# Shaping a minibinder for a bacterial macro domain

The target is a bacterial macro domain-containing protein.

Target sequence: MLERIEVTAGDLLAAPVDAIVNAANERLHHGGGLARAIASAAGPELVRESREIGFVPTGQAVATTAGRLPQRYVLHTPGPLWRGGGEGEPELLADCHRSVVALAAQLGARSLALPAISTGIFGYPVGLAAEVAVPATAEALARHPEVERVRFCLREAEAHQAFARALSAARGQTP

Starting binder: MSLFEKLLYFFRLLLKSPEPLEEFGKFLAENPILREEGKEFEEALKKAKTPFEKQRVFAKYGGRAYEKVREAER

The predicted pose of the binder on its target:
């Protein structure tokens, strides 16, 4: 499972994968940050589809077409807003990863690229997020062998280091 | 289970398999505040052919159902 996970500094929007993950809000209002970048690059069809869906509960995921993006799908998942860690945020963040892997499998997407969900304006500390995200993704991949590759596309050095460290720790030893 | 919990159950279940979509349709039809969604869902589901189309039908009506239940339980 862990061998199917990689951490890169590559551009999420250009990732050579079947689906990319949007760190969305529950209303699918793609107004800022990564969500705005995805909506701008994908174009109006993704925005229209997002409005037709209208709402996604935190921890769940839905798909739209990718519009003008090179992938087949965008999977939108609202992550938790960080309120200190005592309000179920780790479980909700884990649910995001389970949901996008399961949805990818359902749609026949064999490869998936993710950001560091909840670590932007939602305030989830990136080290803690990585410690949840990597094991949750590995567990989901065990249940969905048809998803052959997951990459975390993380441009910021702190996020990249945190996720690389979490992946190394999950493997016990890194080559 | 509360209506919230039942809706979240369907979100989790339907990411794994399309078979529970008929159960979701029955759930909508059996709850008076969701009856309109149930009728529209059933008609839209008959037209959905691919897994993508089916998840989109579910997502649309699941989201509307969630909003209505959240409003009613405040």

All structures and outcomes here are computed rather than measured, so every effect on binding is a prediction.

## 1. Binder positions 51 and 59

Can we swap Pro51 to Tyr and Ala59 to Leu without losing binding? No, predicted binding drops sharply from the starting design, our incumbent. In binder helix 4, Pro51 only grazes the target, while Ala59 nestles against target Ile53 and Val62. Leucine may crowd that spot, but the mutant cannot be placed reliably.

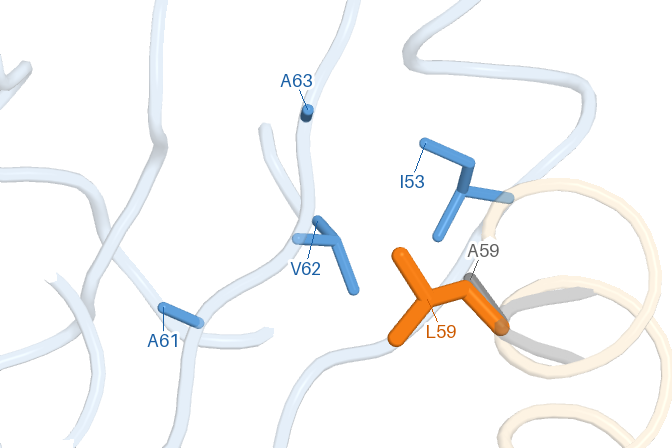
Ala59 to Leu, overlaid on the earlier pose near target Ile53 and Val62, with the old side chain gray, the new orange and target residues blue. Dashes in these pictures mark polar contacts in a single prediction; the discussion ignores those that don't recur across predictions.

## 2. Binder positions 55, 56 and 66

Is the binder worse after Gln55 to Lys, Arg56 to Asn and Tyr66 to Met? Yes, much worse in the prediction, with no trustworthy pose. In the incumbent's helix 4, Gln55 hydrogen-bonds to the target's Ala63 backbone, Arg56 forms salt bridges with target Glu49 and Glu52, and Tyr66 rests on target Phe55 and Pro57. Any of these swaps could be responsible.

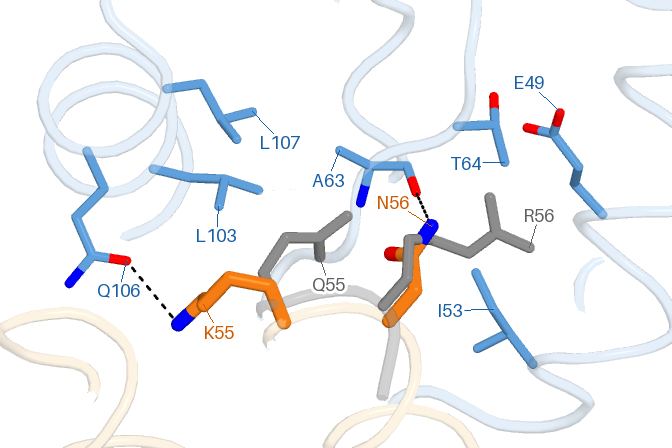
Gln55 to Lys and Arg56 to Asn near target Glu49, Ile53 and Ala63.

## 3. Binder positions 56 and 63

Which binds more strongly, the incumbent or a mutant with Arg56 to Ser and Gly63 to Lys? The incumbent, by a wide predicted margin. Serine is probably too short to cover target Glu49, Glu52 and Ile53, and lysine adds bulk where glycine skims target Phe55. The mutant's placement is too uncertain to check either idea.

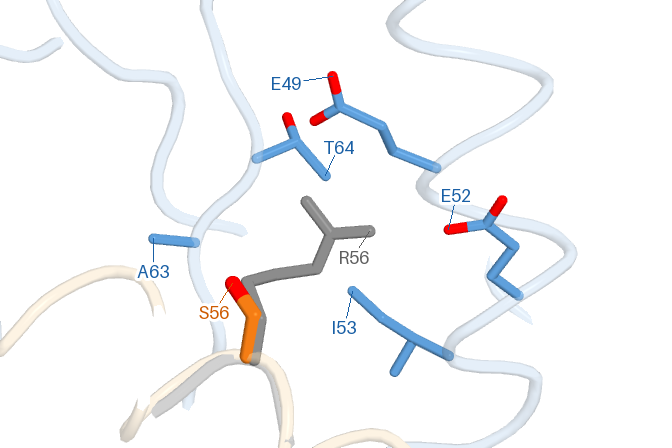
Arg56 to Ser, overlaid on the earlier pose near target Glu49, Glu52 and Ile53.

## 4. Binder positions 11, 55 and 60

Do Phe11 to Leu, Gln55 to Tyr and Lys60 to Arg affect binding at all? Yes, they are predicted to weaken it greatly. Leu11, in helix 1, loses target Gln60. Tyr55 keeps the backbone hydrogen bond and Arg60 gains a salt bridge to target Glu52, but binder residues 52, 56 and 59 each lose packing. Perhaps the bulky tyrosine unsettles its neighbors.

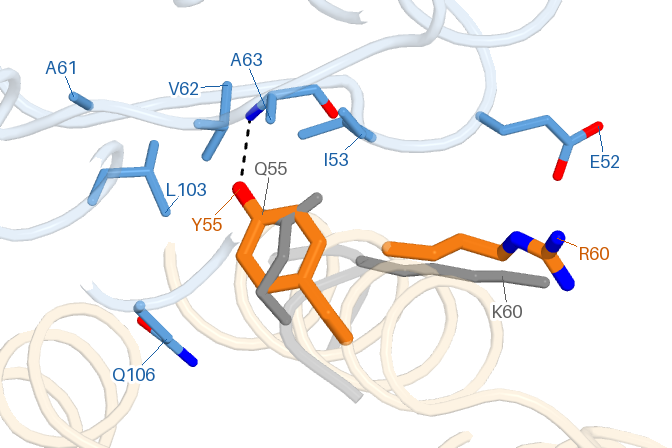
Gln55 to Tyr and Lys60 to Arg near target Glu52, Ala63 and Leu103.

## 5. Binder positions 15 and 52

If the incumbent acquires Leu15 to Pro and Phe52 to His, which way does binding move? Most likely far downward, and no dependable pose emerges. Leu15 ordinarily touches target Ser99 and Leu103, while Phe52 lies against target Ala63, Thr64, Thr65, Tyr73 and Leu107. Proline may disrupt helix 1, and histidine may be too polar for this largely hydrophobic patch.

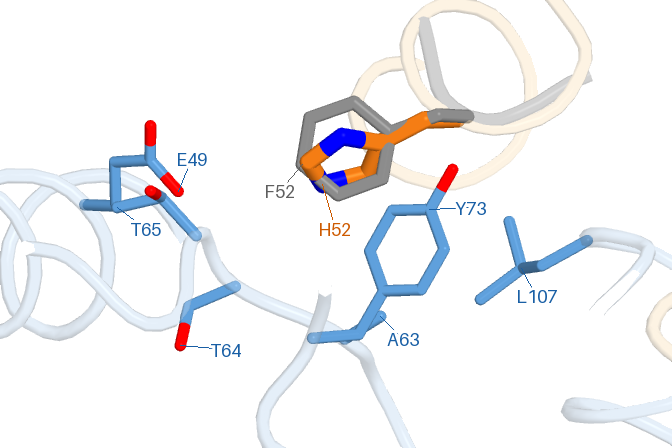
Phe52 to His near target Ala63, Tyr73 and Leu107.

## 6. Binder positions 14 and 67

Can we make Leu14 to Phe and Glu67 to Leu without sacrificing binding? Yes, predicted binding improves, and this mutant becomes the incumbent. Phe14, in helix 1, keeps a backbone hydrogen bond to target Gln106 and now packs against it too. Leu67, in helix 4, trades a salt bridge with target Arg27 for packing there, while still touching target Phe55. Added nonpolar contact from either swap could explain the gain.

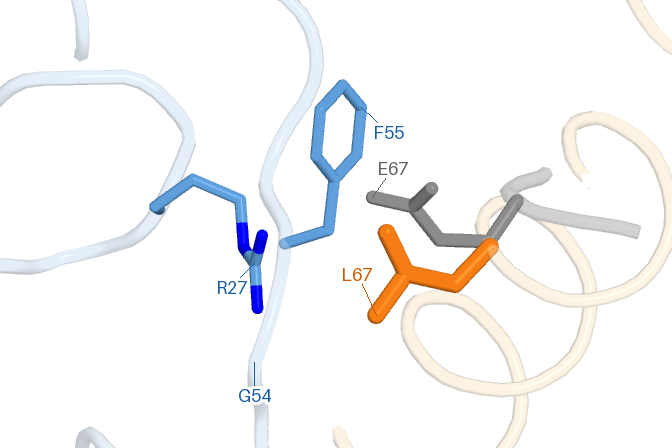
Glu67 to Leu beside target Arg27 and Phe55.

## 7. Binder positions 52, 60 and 67

Do Phe52 to Ile, Lys60 to Arg and Leu67 to Glu leave a poorer binder? Yes, the computed loss is large. Arg60 reaches target Glu52, and Glu67 restores the salt bridge to target Arg27. Ile52, however, loses target Thr64 and Thr65, suggesting that a branched side chain cannot cover what the flat ring does.

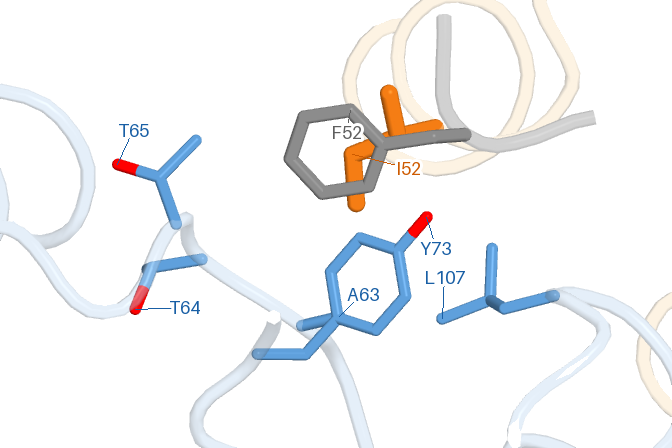
Phe52 to Ile near target Thr64, Thr65 and Tyr73.

## 8. Binder positions 12 and 67

How does Arg12 to Pro with Leu67 to Glu rank against the incumbent? The incumbent is predicted to bind more strongly. Glu67 regains its salt bridge to target Arg27 but leaves target Phe55. Position 12 hardly meets the target, yet binder Leu8 and Leu15 each lose a contact, so proline may distort helix 1.

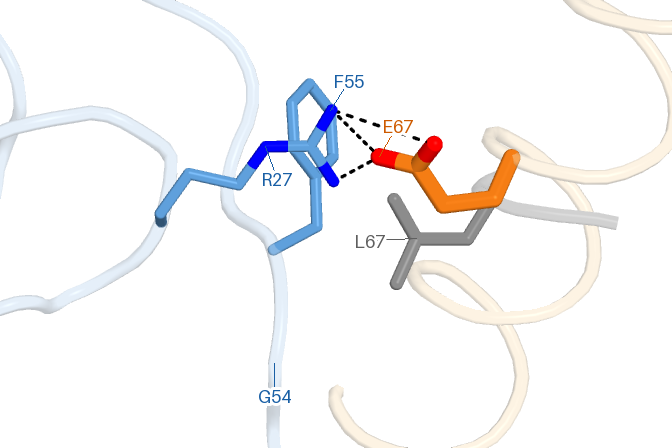
Leu67 to Glu beside target Arg27 and Phe55.

## 9. Binder positions 52 and 66

Does Phe52 to Leu with Tyr66 to Phe change binding? Yes, it is expected to weaken considerably. Phe66 still contacts target Phe55 and Pro57, whereas Leu52, like isoleucine, misses target Thr64 and Thr65. Hydrophobicity alone seems insufficient at binder position 52, although the lost Tyr66 hydroxyl could also matter.

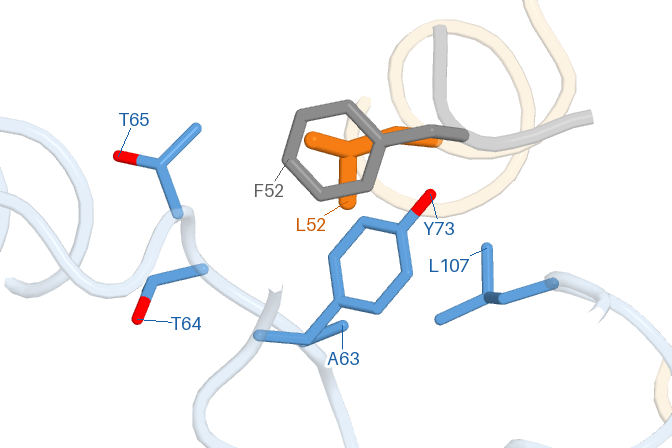
Phe52 to Leu near target Thr64, Thr65 and Tyr73.

## 10. Binder positions 11, 56 and 62

Suppose we add Phe11 to Arg, Arg56 to Phe and Gly62 to Tyr: where does binding go? Upward, the prediction says, and all three enter the incumbent. Arg11 hydrogen-bonds to target Gln60 and the target's Ala61 backbone. Phe56 gives up both salt bridges but lies across target Glu49, Glu52 and Ile53, whose carbon atoms can support a ring. Where helix 4's glycine had no lasting contact, Tyr62 packs against target Pro57 and Gln60 and hydrogen-bonds to the latter. Each swap may contribute.

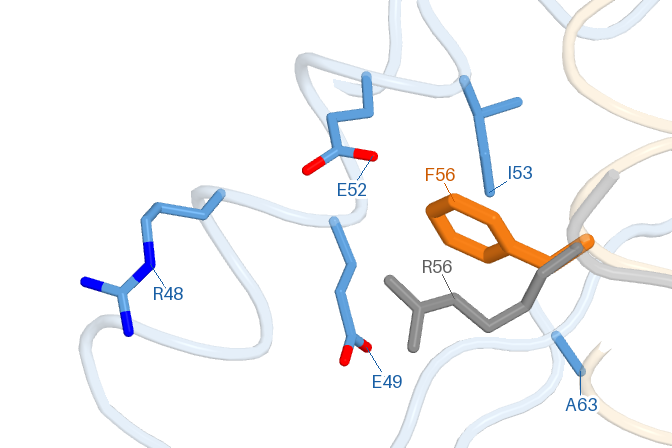
Arg56 to Phe beside target Glu49, Glu52 and Ile53.

## 11. Binder positions 18 and 62

Is binding safe if we swap Pro18 to Ile and Tyr62 to Leu? No, it likely drops. Position 18, in helix 2, only brushes target Gln106 either way. Leu62 loses hold of target Pro57 and Gln60, suggesting that tyrosine's reach and hydroxyl are useful here.

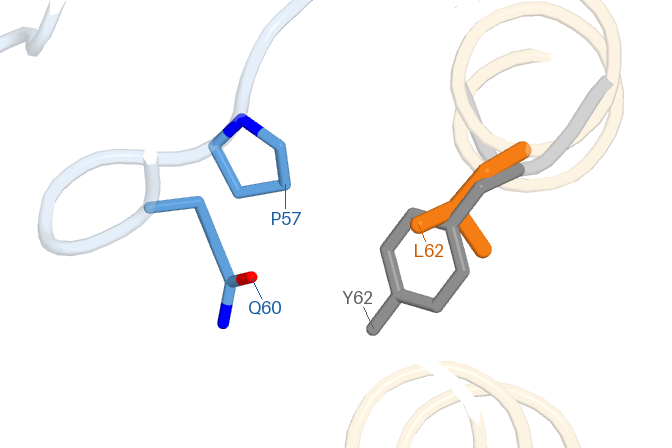
Tyr62 to Leu near target Pro57 and Gln60.

## 12. Binder positions 52 and 62

Is the mutant with Phe52 to Arg and Tyr62 to Asn a weaker binder? Yes, in the model it is. Arg52 gains a salt bridge to target Glu49 but loses target Ala63 and Thr65. Asn62 makes no lasting contact, and binder Gln55 loses its hydrogen bond. The new charge pair apparently cannot repay those losses.

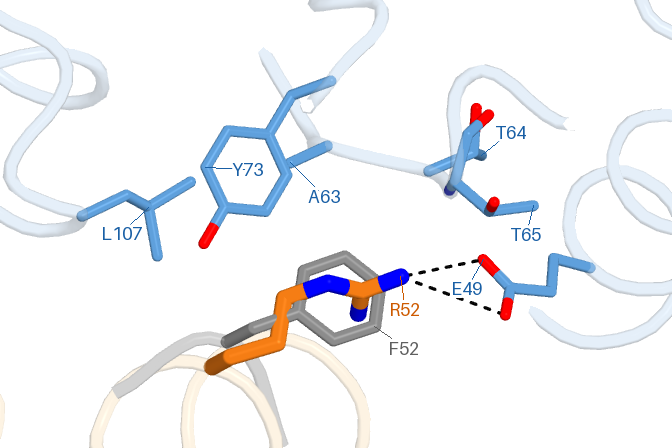
Phe52 to Arg near target Glu49, Thr64 and Tyr73.

## 13. Binder positions 52 and 66

Which ranks higher, the incumbent or a mutant with Phe52 to Tyr and Tyr66 to Gly? The incumbent appears far stronger in the prediction. Tyr52 keeps most of the packing and adds hydrogen bonds to target Glu49 and the target's Thr65 backbone. Gly66 abandons target Phe55 and Pro57 and may loosen the helix, making it the likelier cause.

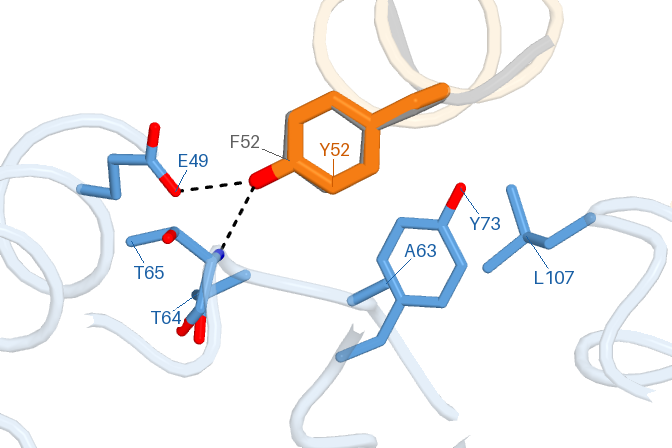
Phe52 to Tyr near target Glu49, Thr65 and Tyr73.

## 14. Binder positions 17, 52 and 60

Do Ser17 to Ile, Phe52 to Tyr and Lys60 to Gln make any difference? Yes, predicted binding weakens. Loop position 17 and helical position 60 are marginal contacts at most. Tyr52 makes the same hydrogen bonds as before, but binder Phe14 loses its bond to target Gln106 and binder Ala59 leaves target Ile53. The hydroxyl may shift the fit, though no mutant tests it alone.

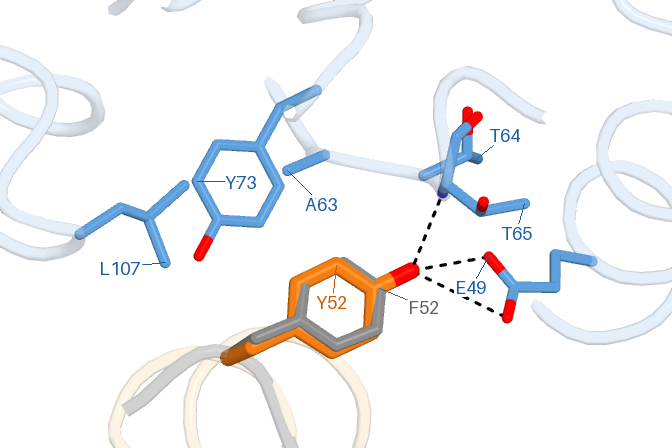
Phe52 to Tyr beside target Glu49, Thr64 and Thr65.

## 15. Binder positions 12 and 22

Imagine the incumbent gains Arg12 to Lys and Glu22 to Pro: which way does binding shift? Most likely upward, so both swaps are kept. Neither position, in helices 1 and 2 respectively, touches the target consistently before or after. The contacts do not explain this result.

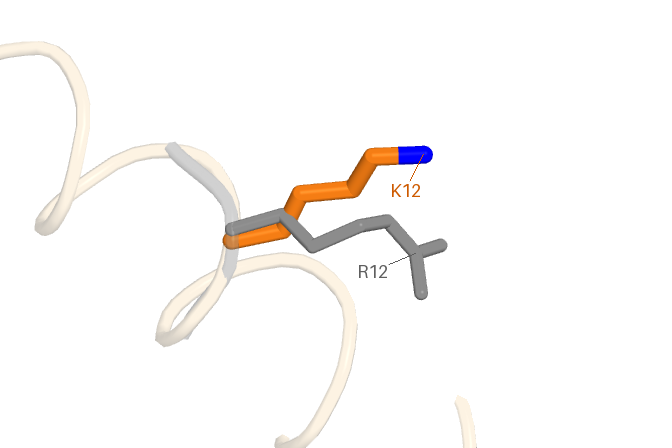
Arg12 to Lys, with no target residue close enough to draw.

## 16. Binder positions 4, 11 and 67

Can we order Phe4 to Lys, Arg11 to Gln and Leu67 to Met without risking binding? No, it is expected to fall. Position 4, in helix 1, stays clear of the target, and Met67 still touches target Phe55. The incumbent's Arg11 now hydrogen-bonds to target Ser99, while the shorter Gln11 keeps only the packing against target Gln60, which may explain the decline.

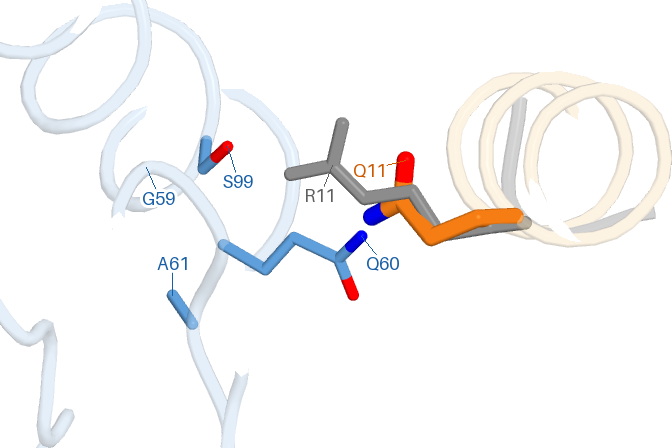
Arg11 to Gln near target Gln60 and Ser99.

## What this target wants from a binder

The best design is mutant 15, which includes the swaps from mutants 6 and 10. It is predicted to bind far better than the start, with a confidently modelled interface.

Final binder: MSLFEKLLYFRKLFLKSPEPLPEFGKFLAENPILREEGKEFEEALKKAKTPFEKQFVFAKYYGRAYLKVREAER

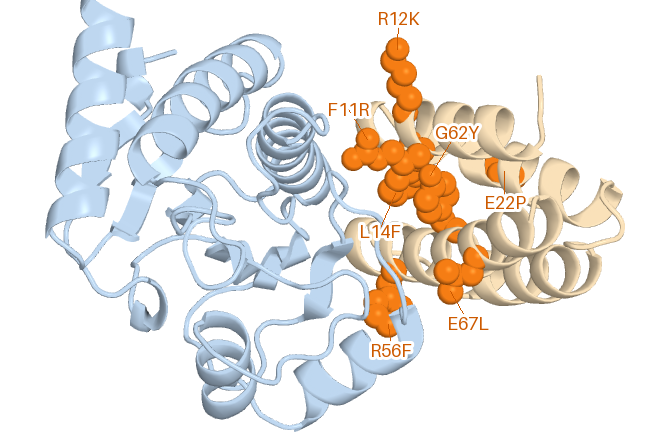
The final complex, with the target pale blue, the binder pale orange and side chains that differ from the start as orange spheres.

The predictions favor a row of aromatic rings along binder helix 4: Phe52 on the target patch around Ala63 and Tyr73, Phe56 across target Glu49, Glu52 and Ile53, Tyr62 against target Pro57 and Gln60, and Tyr66 on target Phe55 and Pro57. Among these binder rings sit Gln55, hydrogen-bonding to the target backbone, a small Ala59 and a nonpolar Leu67. Binder helix 1 adds a long hydrogen-bond donor in Arg11, plus Phe14 against target Gln106 and Leu15 against target Ala102.

The predictions discourage replacing binder Phe52, removing the rings at 62 or 66, short polar side chains at 56, bulk at 55 or 59, proline within helix 1, and trading packing for salt bridges. Because swaps always come in groups, each preference remains an inference.